The target was an anti-sigma factor antagonist from Thermomonosporaceae, or possibly one domain of that protein. The site lay along a β-strand near its N-terminus, together with the flanking loops and parts of nearby helices.

Target sequence: MNTTYTAEGHIDAHPQVVLSVAHGPGGAIATLQGDLDVATAPALREGLLALLRPGLRLLVLDLSRLWFCDAAGVSVLLGTRRRATLLHIPLRLAAPRSRVAKILEVTGADCGFMIYSTLPEALALPLPPTLGPDRHRALCAG

Starting minibinder, 65 residues: PYRLHEYLRILRERTEAAARAAAARQAEEVRRENGLGPRDRLRAAIHRQDDGTFRVEIRARRPPQ

Predicted complex (target, then binder):
């Protein structure tokens, strides 16, 4: 087992990741803050999958405060999408920052997500009448 | 309008002592920052990881209204 040493001291007592969930008439908003990496992925995966229950009308992932996402983080997002698809729950990603948007692009994961520049845009659109895969691929045709 | 229902904060510390201190500090901060009252549920948990570090989880839940 590899041991990872981190700098001692807590000059920056920033938490590694925060998941905040708000419910409203349109569904749920899950806000991710901090770093989504191998250390935080298992708990975040559990938290996101627990939100995806039959009857939820929409899940929006607000990524505006997600500062870092690596391959483990992309895997969590893909697993969340897979569960949402199985339960027929629309999933929207809002406001990814440039670093997170880049890892989604270079891994190709962005092709399967409905991604909006801002949280208000993700919340303003009505639920799509069709949940077919063609809508998800429109952003990647080209 | 959307209302906070659940809150989860996750952090990692190298030692159990640091994890206990962080759990206490973070629970107080989460309660204050989110205006949680005595009827709101807030839990702190510490989980030892395979690599010897400690994961601290702060969970809060506000009853639906």
């Amino acid at each position: 087992m590899n041991t990872t040493y981190t700098a001692e001291g807590h000059i920056d007592a920033h938490p590694q990741v925060v998941l905040s969930v708000a419910h409203g008439p349109g569904g749920a908003i899950a806000t991710l803050q901090g770093d989504l990496d191998v250390a935080t992925a298992p708990a975040l995966r559990e938290g996101l999958l627990a939100l995806l229950r039959p009857g939820l009308r929409l899940l929006v992932l607000d990524l505006s405060r997600l500062w870092f996402c690596d391959a483990a983080g992309v895997s969590v997002l893909l697993g969340t999408r897979r569960r949402a698809t199985l339960l027929h729950i629309p999933l929207r990603l809002a406001a990814p920052r440039s670093r997170v948007a880049k890892i989604l692009e270079v891994t190709g994961a962005d092709c399967g997500f409905m991604i909006y520049s801002t949280l208000p845009e993700a919340l303003a659109l009505p639920l799509p009448p069709t949940l077919g895969p063609d809508r998800h691929r429109a952003l990647c045709a080209g | 309008p959307y209302r906070l229902h659940e809150y989860l904060r996750i952090l990692r510390e190298r030692t159990e002592a640091a994890a206990r201190a962080a759990a206490a500090r973070q629970a107080e901060e989460v309660r204050r920052e989110n205006g949680l009252g005595p009827r709101d549920r807030l839990r702190a948990a510490i989980h030892r990881q395979d690599d010897g570090t400690f994961r601290v989880e702060i969970r809060a839940r506000r009853p639906p209204q």

The binder's first strand paired with the target's through backbone hydrogen bonds: binder Arg3 with target His23, His5 and Glu6 with Val21, Leu8 with Leu19, and Ile10 with Gln16 and Val17. All structures and outcomes here were computed, so they are plausible estimates rather than measurements. Each candidate carried one change to the binder and was compared with its parent, the best design up to that point.

## Candidate 1: Leu11

Leucine 11, a strand residue resting against target Pro15, was changed to isoleucine. The change was predicted to be neutral and was not kept. The binder shifted, and Ile11 only grazed target Ala13, His14 and Pro15, suggesting that close packing here was dispensable.

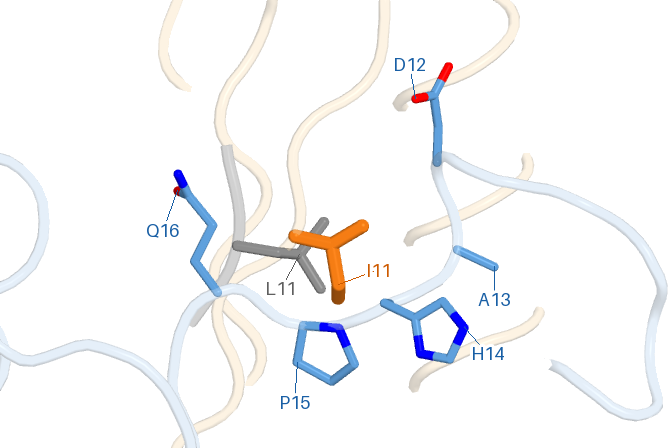
Leucine 11 to isoleucine, with the old side chain in gray, the new one in orange, and target residues, including Ala13, His14 and Pro15, in blue. Each close-up shows one of several predicted models, with close polar atoms joined by dashes; the text goes by what most predictions agree on, which may be fewer bonds.

## Candidate 2: Glu6

Glutamate 6, which lay against target Val21 as well as pairing with its backbone, became valine. This candidate ranked worse, and the model could not place it reliably on the target. Valine generally suits β-strands, but that preference was apparently not enough here.

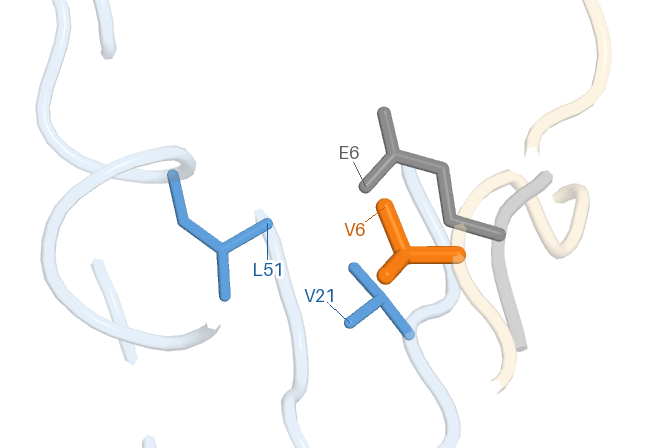
Glutamate 6 to valine, with target Val21 and Leu51.

## Candidate 3: Tyr7

Tyrosine 7, a strand residue covering target Val18 and Ser20, was changed to glutamate. The candidate ranked better and became the parent. Glu7 kept the contact with Val18, while binder Leu11 now reached target His14 and binder Gln26 met target Pro15. A flexible side chain with a polar tip may have suited this mixed surface better than a ring.

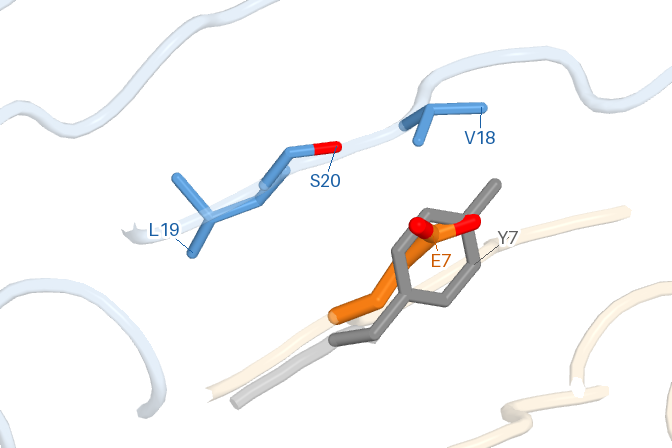
Tyrosine 7 to glutamate, with target Val18, Leu19 and Ser20.

## Candidate 4: Ala18

Alanine 18, in the binder's first helix and without lasting target contact, became glycine. The ranking hardly moved, and the parent stood. Glycine made no stable contact either, and its usual cost to a helix was not evident.

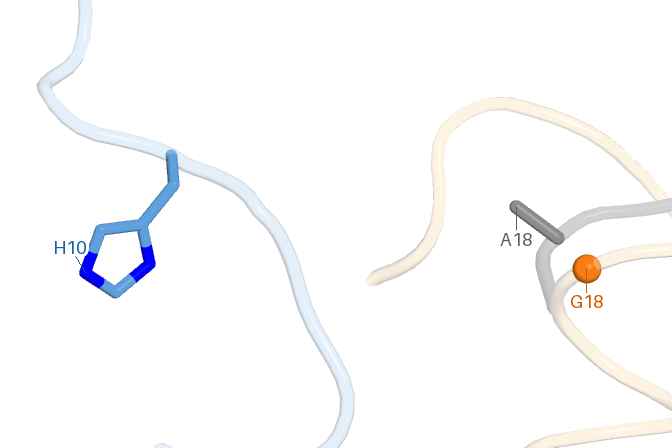
Alanine 18 to glycine, with target His10.

## Candidate 5: Gln26

Glutamine 26, which reached from that helix to target Pro15, was changed to tryptophan. By the model, this candidate was less likely to bind. Aromatic rings often stack well on proline, but Trp26 found no consistent partner, perhaps because it could not fit in the required orientation.

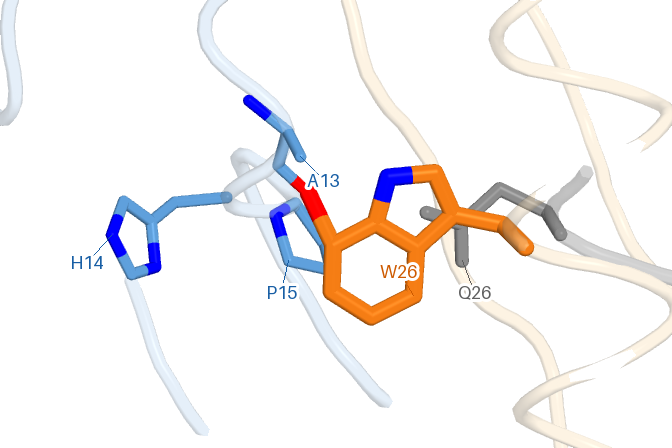
Glutamine 26 to tryptophan, with target Ala13, His14 and Pro15.

## Candidate 6: Glu6

Glutamate 6, still paired with and lying against target Val21, became threonine. The change was predicted to be strongly beneficial and was carried forward. Thr6 retained the backbone hydrogen bond but gave up the packing, so added contact did not explain the gain. Threonine resembles valine in shape, which hints that its hydroxyl mattered, although the two were tried in different parents.

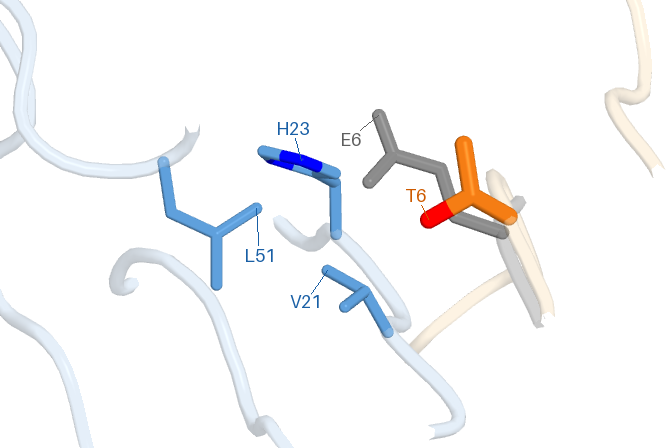
Glutamate 6 to threonine, with target Val21, His23 and Leu51.

## Candidate 7: Thr6

Threonine 6, joined to target Val21 through the backbone alone, was changed to serine. The result ranked better and replaced the parent. The hydrogen bond persisted, and binder His5 now also leaned on Val21. Removing a methyl group may have let the strands settle together while keeping the position polar.

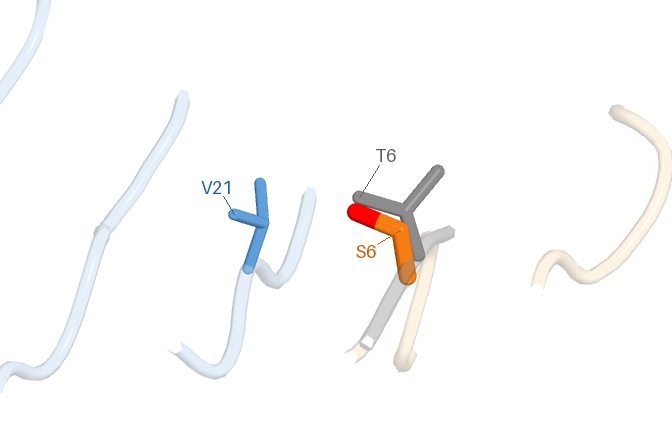
Threonine 6 to serine, with target Val21.

## Candidate 8: Leu4

Leucine 4, which brushed target Val21 and Ala22 from early in the strand, became proline. This was predicted to be deleterious. The light contacts remained, binder Leu8 gained packing against target Leu19, and binder Gln26 hydrogen-bonded to the backbone of target Ala13. Those gains did not account for the decline; proline's constrained backbone may have strained the strand.

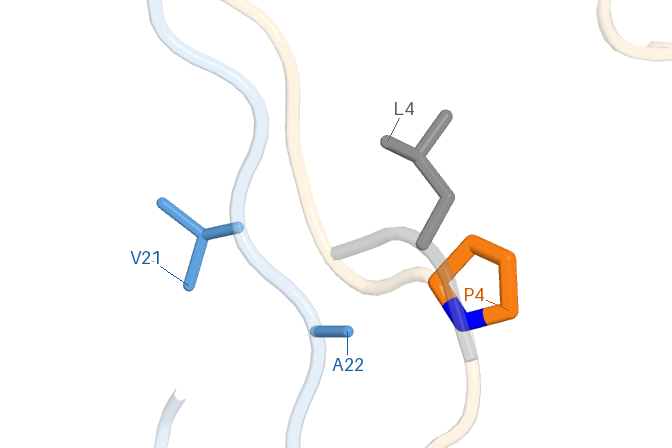
Leucine 4 to proline, with target Val21 and Ala22.

## Candidate 9: Glu28

Glutamate 28, a helix residue away from the target, was changed to alanine. The candidate ranked level with the parent and was set aside. Ala28 also lay outside the interface, where the lost charge seemed unimportant.

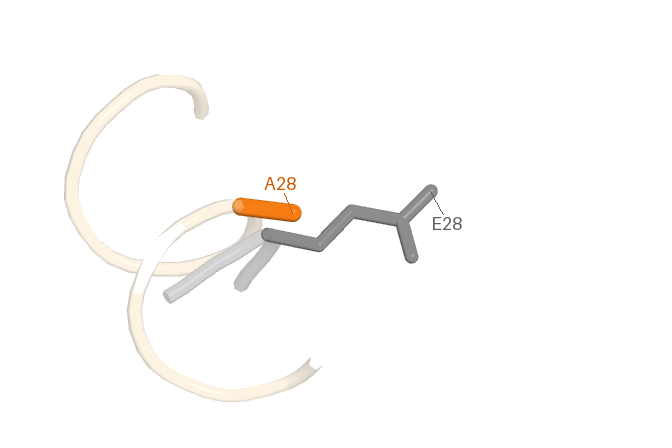
Glutamate 28 to alanine, with no target residue near enough to be shown.

## Candidate 10: His5

Histidine 5, which paired with the backbone of target Val21 and packed against both Val21 and His23, became threonine. The predicted effect was neutral, so histidine stayed. Thr5 kept the pairing and the His23 contact, and added hydrogen bonds to His23 and the Val21 backbone. These may merely have offset the lost packing against Val21.

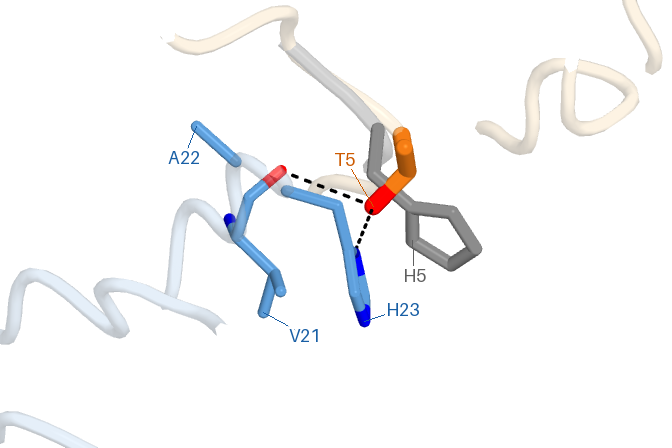
Histidine 5 to threonine, with target Val21, Ala22 and His23.

## Candidate 11: Ala22

Binder alanine 22, a helix residue with no regular target partner, was changed to valine. The model found the candidate about as likely to bind as the parent, which was retained. The extra bulk brought no lasting contact.

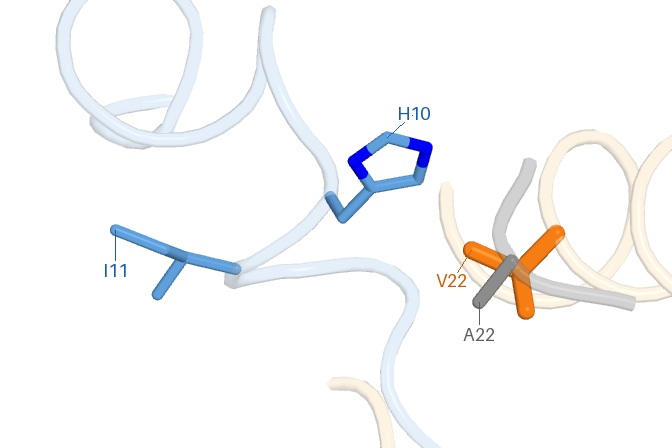
Alanine 22 to valine, with target His10 and Ile11.

## Candidate 12: Tyr2

Tyrosine 2, in the binder's opening loop against target Ala22, His23, Gly24 and Ile29, became tryptophan. It ranked about the same and was not adopted. The larger ring kept those contacts and extended to target Gly26, Gly27, Ala28 and Leu123. Tyrosine perhaps already supplied what this patch could reward.

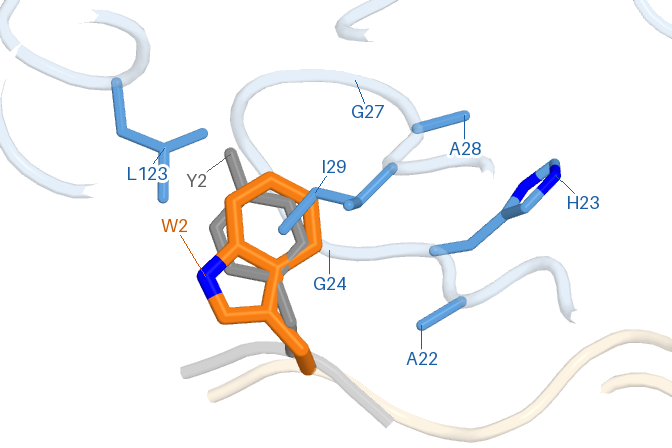
Tyrosine 2 to tryptophan, with target residues including Ala22, His23, Ile29 and Leu123.

## Candidate 13: Ala21

Alanine 21, on the helix and lacking sustained target contact, was changed to leucine. The change was predicted to be neutral and was dropped. Leu21 likewise did not engage the target, so its hydrophobic surface presumably went unused.

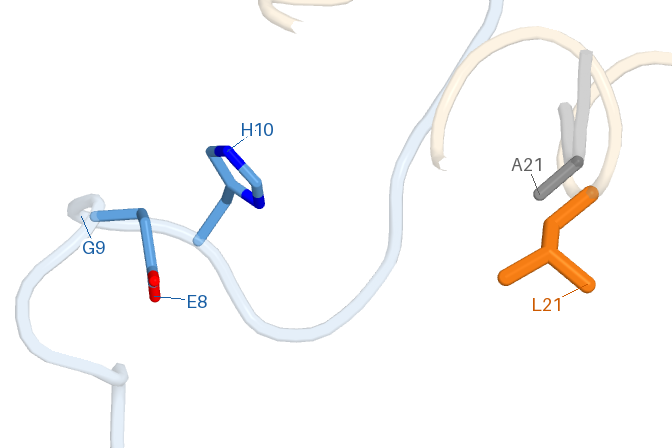
Alanine 21 to leucine, with target Glu8, Gly9 and His10.

## Candidate 14: Ala23

Alanine 23, another helix residue without lasting target contact, became glutamate. The candidate ranked far worse, and no reliable binding arrangement emerged. The contacts offered no explanation, though a larger, charged side chain might have disturbed the binder's fold or its approach to the target.

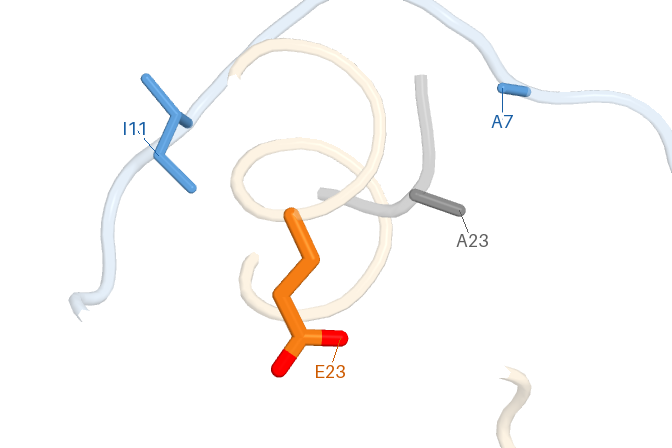
Alanine 23 to glutamate, superimposed on the parent's pose, with target Ala7 and Ile11.

## Candidate 15: Gln26

Glutamine 26, resting on target Pro15, was changed to isoleucine. By the model, binding became much less likely. Ile26 held no stable contact, and the binder shifted. Its Arg9 and Leu11 both left Pro15, with Leu11 moving onto target Gln16, and its Ile10 lost the backbone hydrogen bond to Gln16. Taken with the tryptophan result, this suggested that slender, polar glutamine helped seat the binder against this loop.

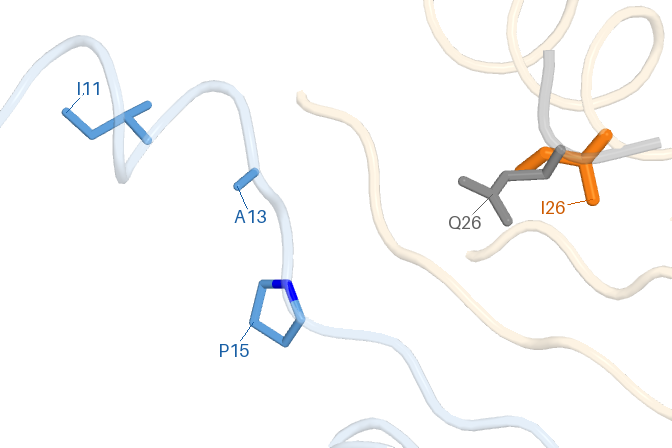
Glutamine 26 to isoleucine, with target Ile11, Ala13 and Pro15.

## Candidate 16: Ala24

Alanine 24, a helix position with no consistent target partner, became arginine. The ranking was essentially unchanged, and the parent remained. Despite its reach and charge, Arg24 formed no persistent interaction with the target.

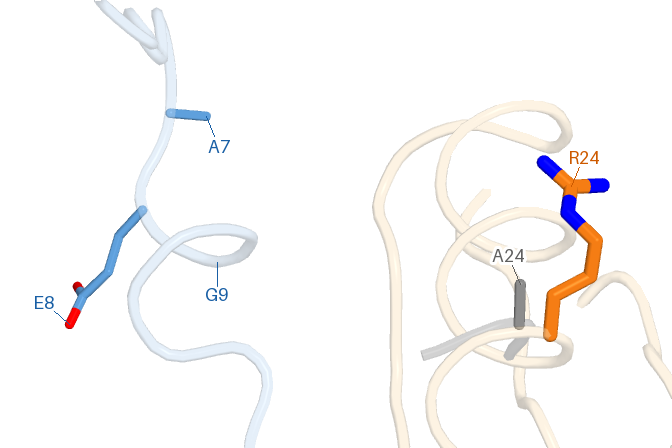
Alanine 24 to arginine, with target Ala7, Glu8 and Gly9.

## Candidate 17: Leu11

Leucine 11, lying against target Pro15, was again changed to isoleucine, now alongside binder Ser6 and Glu7. The prediction was once more neutral, and leucine was kept. Ile11 only skimmed target Gln16, again implying that this position's contact with Pro15 contributed little.

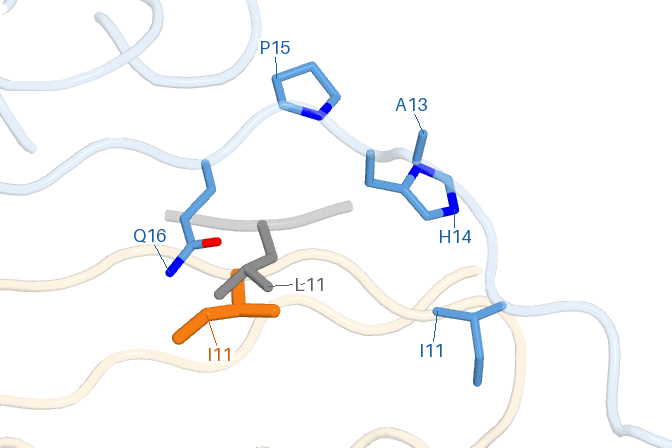
Leucine 11 to isoleucine, with target residues including His14, Pro15 and Gln16.

## Candidate 18: Glu13

Glutamate 13, farther along the strand and without firm target contact, was shortened to aspartate. The change was predicted to be deleterious. Asp13 lightly touched target Ala13, while distant binder His5 lost its packing against target Val21. Since the charge was conserved, aspartate's poorer fit to β-strands was a plausible cause.

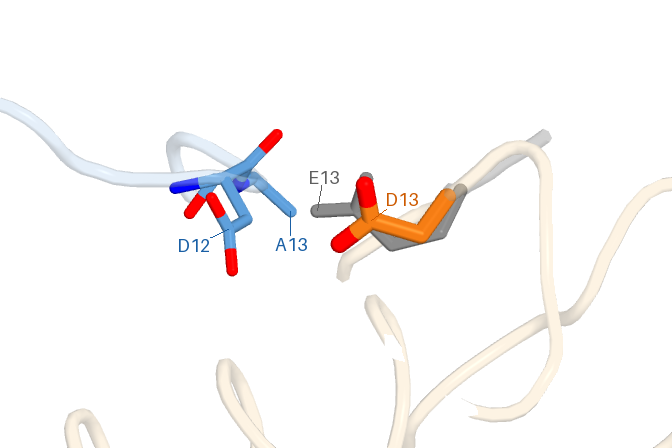
Glutamate 13 to aspartate, with target Asp12 and Ala13.

## Candidate 19: Ser6

Serine 6, paired with the backbone of target Val21, became leucine. This candidate ranked worse. Leu6 kept the pairing and packed against Val21, and binder Leu8 met target Leu19, but binder Glu7 lost target Val18. Hydrophobic bulk may have displaced the neighboring residue, consistent with a preference for a small, polar side chain at position 6.

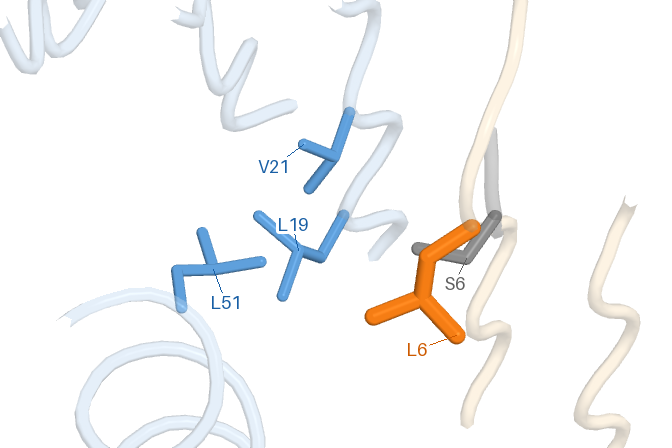
Serine 6 to leucine, with target Leu19, Val21 and Leu51.

## The final design

The best design was candidate 7: PYRLHSELRILRERTEAAARAAAARQAEEVRRENGLGPRDRLRAAIHRQDDGTFRVEIRARRPPQ

It ranked far better than the start and differed by two changes, tyrosine 7 to glutamate and glutamate 6 to serine, the latter by way of threonine. In its confidently predicted interface, binder Glu7 lay against target Val18 and Ser20 and also hydrogen-bonded to Ser20.

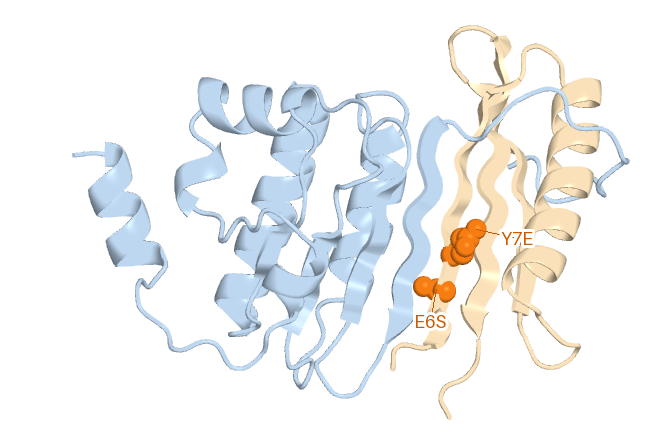
The final complex, with the target in pale blue, the binder in pale orange, and the changed side chains, Ser6 and Glu7, as orange spheres.

## What the target asked of a binder

The predictions favored a strand paired with the target from Gln16 to His23, through the backbones of binder residues 3, 5, 6, 8 and 10. Hydrophobic Leu8 and Ile10 met target Ala43, and Arg9 lay over target Pro15 and Val18, although none of these was varied. Position 6 did best with a small, polar side chain, position 7 with glutamate rather than tyrosine, and position 26 with glutamine against target Pro15. Either tyrosine or tryptophan served at position 2, histidine or threonine at 5, and leucine or isoleucine at 11.

The predictions disfavored valine or leucine at position 6, tryptophan or isoleucine at 26, glutamate at 23, and the poor strand formers proline at 4 and aspartate at 13. The other helix changes made little difference, and extra contacts alone did not make a candidate more likely to bind in the model.